The target is the bacterial RNA-binding protein KhpA: MKTLVEHIAMALVDHPDDVRVSEHDDGHSLHIELSVHPDDMGKVIGKQGRTAKALRSVVYAAATKQKRRVRLDIID

The starting antibody Fv, numbered sequentially along each chain: VH: QVHLVQSGAEVKKPGASVKVSCKASGYTFTTYEIHWVRQAPGQRLEWMGWIEPYDGETRYSQKFQDRVTITRDTSASTAYMELSSLRSEDTAVYYCALNLTVFFPDPFDIWGQGTMVTVSS VL: DIVMTQSPDSLAVSLGERATINCKSSQNLFNSDFDINHLAWYQQKPGQPPKLLFYWASYRDSGVPDRFSGSGSGTDFTLTISSLQAEDVAVYYCHQNSEYSSTFGGGTKVEIK

Every structure and binding outcome described here is a computational prediction, not a measurement.

What happens when heavy tyrosine 54 goes to glutamine, heavy valine 102 to aspartate and light tryptophan 56 to glutamate? The variant is expected to be a far weaker binder than its parent, the best design so far. These CDR residues originally lie against the target's Ile45, Arg56 and Tyr60, and Thr64 and Lys67 to Arg69, respectively. The variant has no reliable pose, perhaps because polar groups replace so much nonpolar surface.

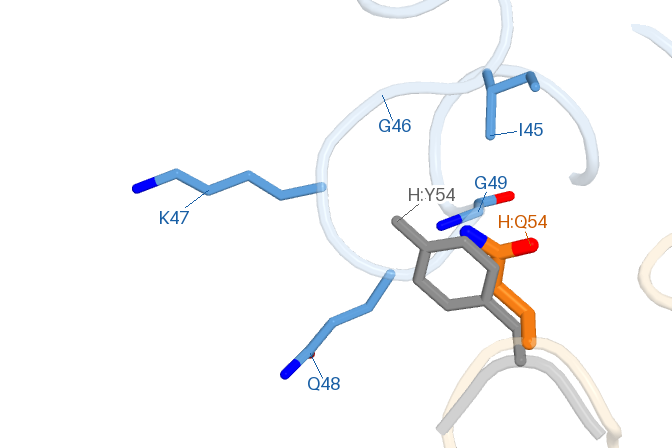
Heavy tyrosine 54 to glutamine on the parent's pose near target Ile45 to Gly49, with the old side chain gray, the new orange and the target blue. Each close-up shows one of several predicted models, with close polar atoms joined by dashes; a bond that most other predictions lack is treated as absent in the text.

How does heavy glutamate 33 to tyrosine, in CDR-H1, fare? It comes out ahead in the prediction and becomes the parent. The glutamate has no consistent contact and the tyrosine only grazes the target's Lys47 and Arg56, so direct contacts explain little.

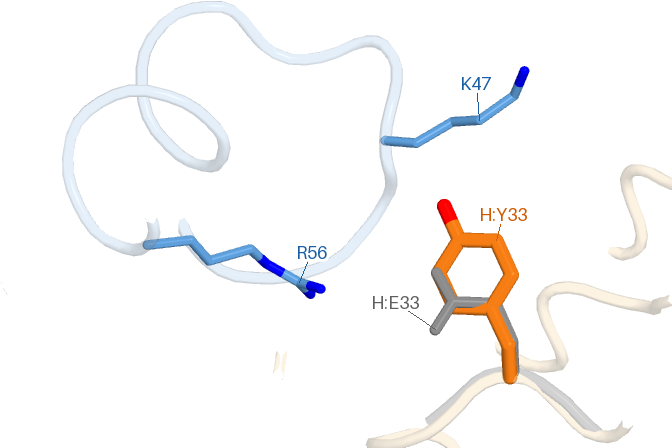
Heavy glutamate 33 to tyrosine near target Lys47 and Arg56.

What about its neighbor, heavy tyrosine 32 to phenylalanine? Predicted binding is about level, and the parent stays. The tyrosine now only brushes the target strand from Arg71 to Asp73, while phenylalanine rests on Arg71, suggesting that the hydroxyl contributes little here.

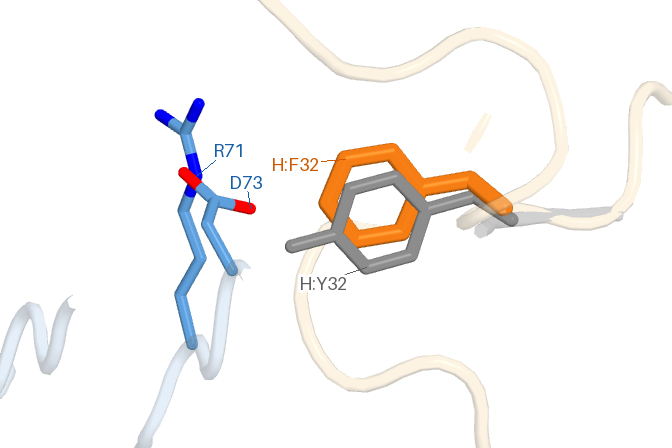
Heavy tyrosine 32 to phenylalanine near target Arg71 and Asp73.

What follows from heavy threonine 31 to serine, heavy glutamate 52 to phenylalanine and light phenylalanine 34 to asparagine? The prediction hardly moves, so none is kept. Heavy 31 trades a hydrogen bond to the target's Ile74 for one to Arg56, and heavy 52, in CDR-H2, leaves Gly46 to skim Gly49 and Arg56. Light 34, in CDR-L1, shifts from the target's Tyr60 and Ala61 to Thr64 and Lys67.

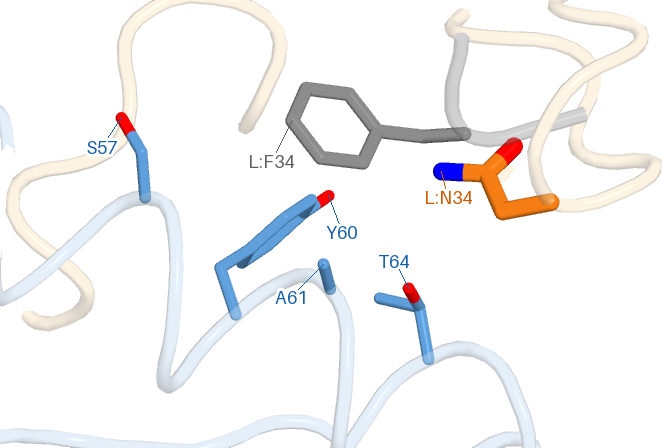
Light phenylalanine 34 to asparagine near target Tyr60, Ala61 and Thr64.

Do heavy threonine 30 to leucine and heavy leucine 100 to alanine matter? The pair is expected to bind much like the parent and is dropped. Heavy 30 loses a faint touch on the target's Ile45, while heavy 100, in CDR-H3, only grazes the strand around Arg71 either way.

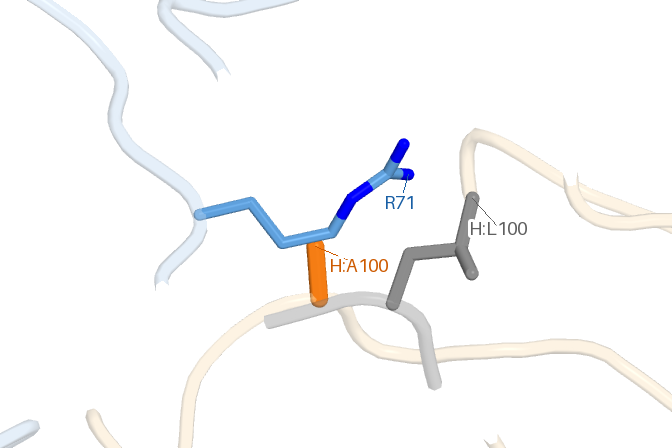
Heavy leucine 100 to alanine near target Arg71.

Where do heavy tryptophan 50 to aspartate, heavy aspartate 106 to glutamate and light tyrosine 59 to leucine lead? They come out behind in the prediction, with no dependable pose. In the parent, heavy Trp50 brushes the target's Lys47, light Tyr59 lies against Lys67, and heavy Asp106 hydrogen-bonds to Tyr60 and pairs with Arg69. Losing either ring or lengthening the acid could be responsible.

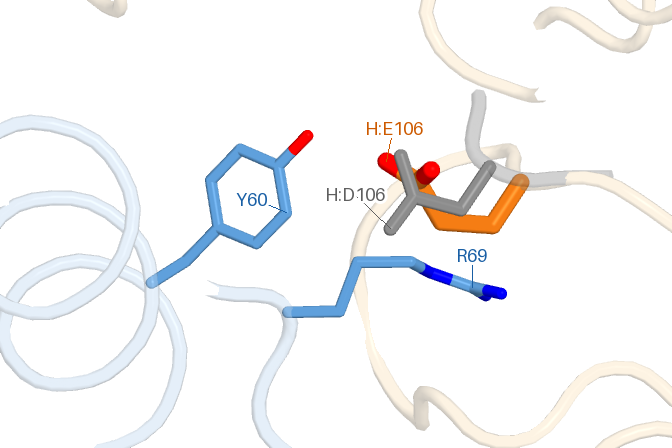
Heavy aspartate 106 to glutamate on the parent's pose near target Tyr60 and Arg69.

How about heavy valine 102 to isoleucine, in CDR-H3? Predicted binding is essentially unchanged, and valine stays. Both branched, nonpolar side chains lean on the target's Arg56, though only valine also reaches Leu72.

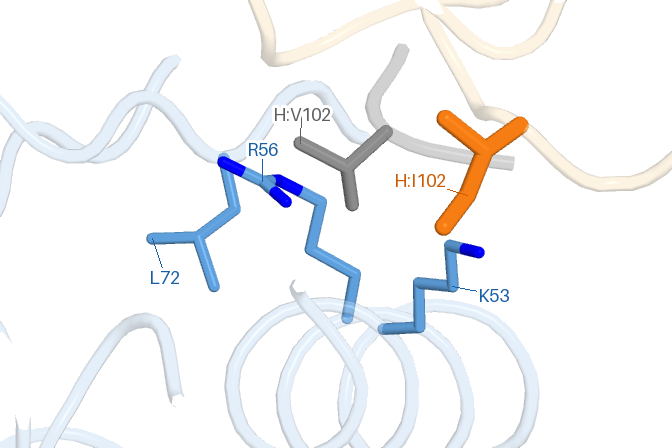
Heavy valine 102 to isoleucine near target Arg56 and Leu72.

What do heavy tyrosine 32 to histidine and light aspartate 61 to glutamate do? The result is expected to be a stronger binder and takes over as parent. Where tyrosine made glancing contact, histidine hydrogen-bonds to the target's Asp73 and the backbone of Leu72. In CDR-L2, the longer glutamate reaches the target's Arg69, which the aspartate did not, while heavy Asp106 loses its salt bridge there. Either mutation could account for the gain.

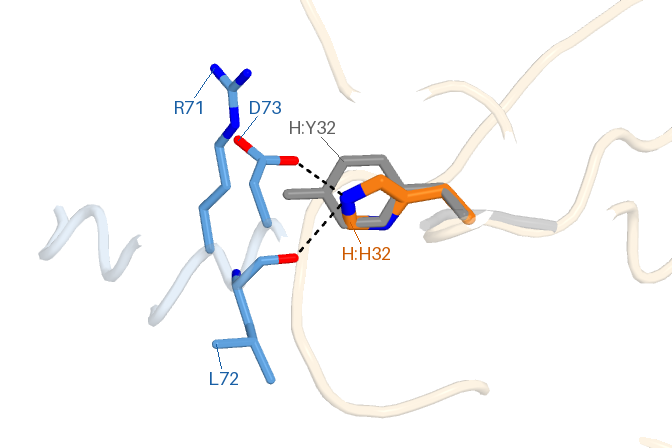
Heavy tyrosine 32 to histidine near target Arg71, Leu72 and Asp73.

What of heavy phenylalanine 103 to methionine with heavy phenylalanine 104 to proline? This CDR-H3 variant is expected to be a weaker binder. Heavy 103 still meets the target's Tyr60, and heavy 104 has no lasting contact either way. However, heavy His32 loses its bond to the target's Leu72, and heavy Tyr54 leaves Met41 and Gly42, so a reshaped loop may shift the fit.

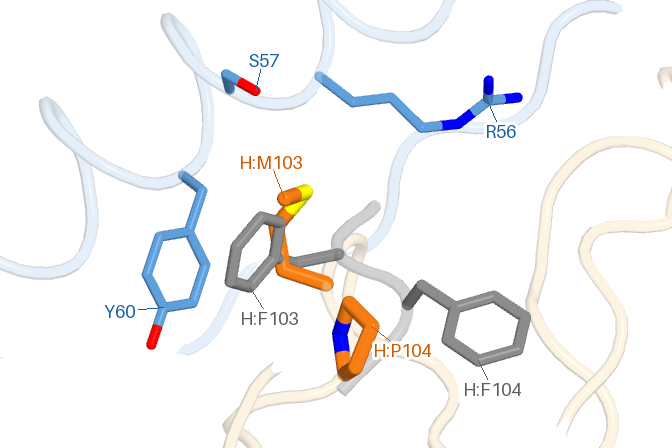
Heavy phenylalanine 103 to methionine and 104 to proline near target Arg56, Ser57 and Tyr60.

How do heavy threonine 31 to serine, heavy glutamate 52 to phenylalanine and light phenylalanine 34 to asparagine fare on the present parent? They come out ahead in the prediction and are all carried forward. Heavy Ser31 keeps the hydrogen bond to the target's Ile74 backbone and bonds to Arg56 through its own backbone. Heavy Phe52 settles against the target's nonpolar Ile45, which glutamate only grazed. Light Asn34 exchanges packing on the target's Tyr60 and Ala61 for hydrogen bonds to Thr64 and Lys67. The same trio was neutral earlier, so its value appears to depend on the surrounding residues.

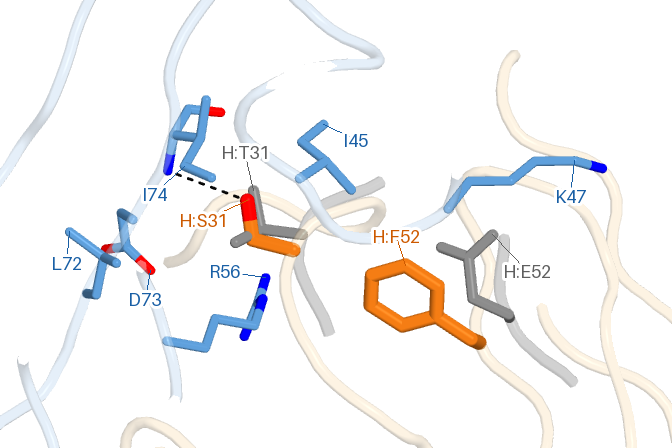
Heavy threonine 31 to serine and glutamate 52 to phenylalanine near target Ile45, Arg56 and Ile74.

What results from heavy threonine 28 to serine, heavy valine 102 to glutamate and light isoleucine 36 to proline? The variant falls far behind in the prediction. Heavy 28 stays on the target's Asp73 and gains a bond to Ile74, while light 36 keeps Thr64 but loses Lys67. Heavy Val102 nestles among the target's Arg56, Val59, Tyr60, Val70 and Arg71, with backbone hydrogen bonds; glutamate retains only packing on Arg56. A charge probably suits this partly greasy site poorly, though it is not tested alone.

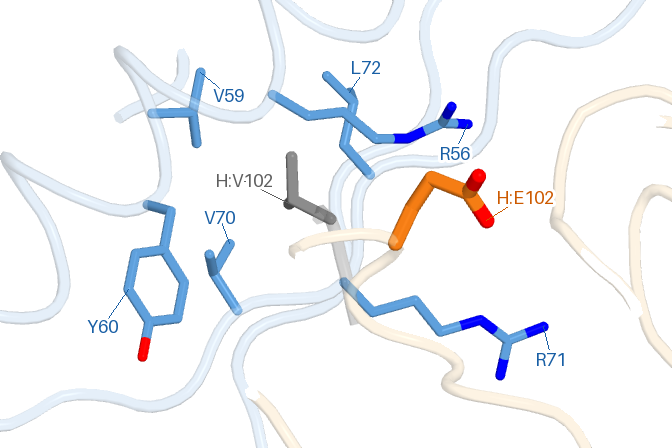
Heavy valine 102 to glutamate near target Arg56, Val59, Tyr60 and Val70.

Does heavy proline 105 to tyrosine, in CDR-H3, make a difference? The prediction is about even, and proline remains. Tyrosine loses the proline's contact with the target's Tyr60, while heavy Phe104 picks up Gln48, perhaps offsetting this and other losses.

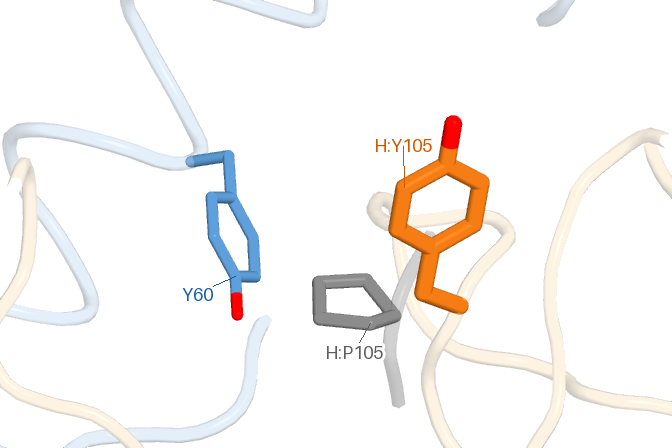
Heavy proline 105 to tyrosine near target Tyr60.

And light tyrosine 55 to asparagine, in the framework? A far weaker binder is expected. The tyrosine lies against the target's Arg69, and with asparagine no trustworthy pose emerges. An aromatic face suits arginine's flat, charged tip, and a small amide probably cannot replace it.

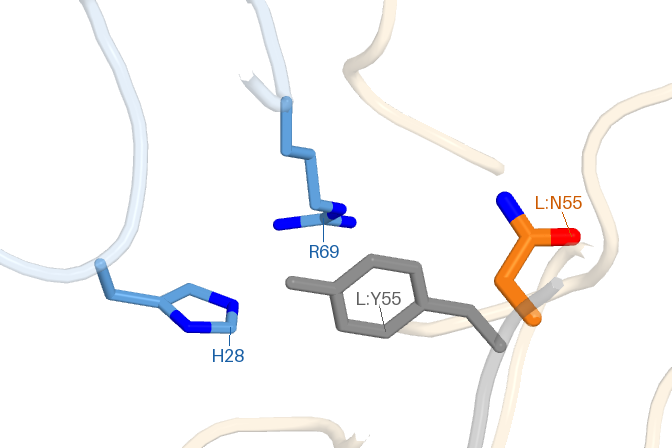
Light tyrosine 55 to asparagine near target His28 and Arg69.

What is the effect of heavy tyrosine 54 to phenylalanine with heavy aspartate 106 to glycine? The pair comes out behind in the prediction. Heavy Tyr54 covers the target's Met41, Gly42, Ile45 and Lys47 and hydrogen-bonds to the Gly42 backbone; phenylalanine, lacking the hydroxyl, keeps only Ile45. Glycine gives up the aspartate's packing and hydrogen bond with the target's Tyr60. Either loss may matter.

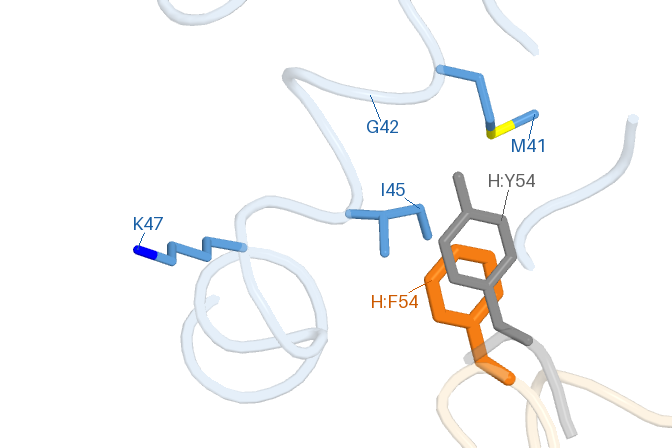
Heavy tyrosine 54 to phenylalanine near target Met41, Gly42, Ile45 and Lys47.

How does heavy serine 31 to asparagine compare? It is expected to be a much weaker binder. The bonds to the target's Arg56 and Ile74 survive, but heavy Thr28, His32 and Phe52 lose contacts with the target's Asp73, Leu72 and Ile45, respectively. The amide may displace its neighbors where serine or threonine fits.

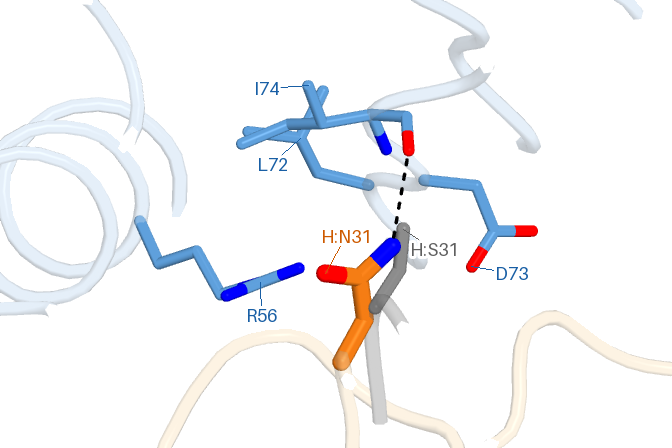
Heavy serine 31 to asparagine near target Arg56, Leu72, Asp73 and Ile74.

What does heavy threonine 101 to serine bring in CDR-H3? It comes out ahead in the prediction and is kept. Threonine rests on the target's Arg69, whereas serine only skims Tyr60, Arg69 and Val70. Meanwhile, heavy Thr28 gains hydrogen bonds to the target's Asp73 and heavy Ser31 packs against it, so removing a methyl group may let CDR-H1 seat better.

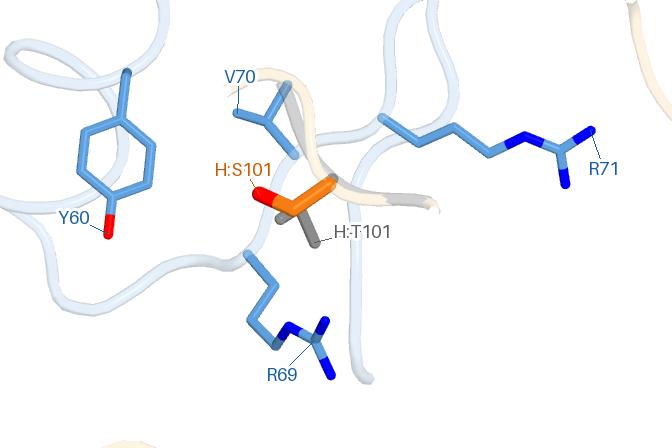
Heavy threonine 101 to serine near target Tyr60, Arg69 and Val70.

This is the best design overall, expected to be a far stronger binder than the start: VH: QVHLVQSGAEVKKPGASVKVSCKASGYTFTSHYIHWVRQAPGQRLEWMGWIFPYDGETRYSQKFQDRVTITRDTSASTAYMELSSLRSEDTAVYYCALNLSVFFPDPFDIWGQGTMVTVSS VL: DIVMTQSPDSLAVSLGERATINCKSSQNLFNSDNDINHLAWYQQKPGQPPKLLFYWASYRESGVPDRFSGSGSGTDFTLTISSLQAEDVAVYYCHQNSEYSSTFGGGTKVEIK

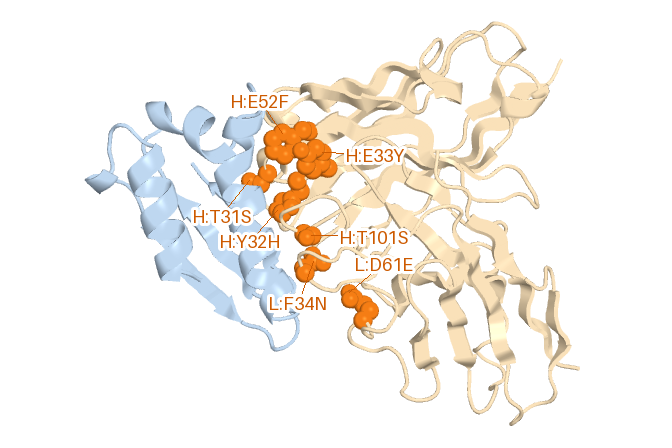
The final complex, with the target pale blue, the binder pale orange and the side chains that differ from the start as orange spheres.

The predictions favor compact polar residues along the target's Leu72 to Ile74 strand: heavy Thr28, Ser31 and His32. They favor valine or isoleucine at heavy 102, beside the target's Arg56 and Tyr60, with a small serine at heavy 101 and aspartate at heavy 106. Around the target's Ile45 they favor the rings of heavy Phe52 and Tyr54, with tyrosine also at heavy 33. The target's Thr64 to Arg69 stretch is best met by aromatic light Tyr55, Trp56 and Tyr59, polar light Asn34, and acids such as light Glu61 that pair with Arg69.

The clearest things to avoid are asparagine at heavy 31 or light 55. On the less certain evidence of combined mutations, the predictions also disfavor a charge at heavy 102, replacing heavy Tyr54 or Asp106, and changing heavy 103 and 104 to methionine and proline.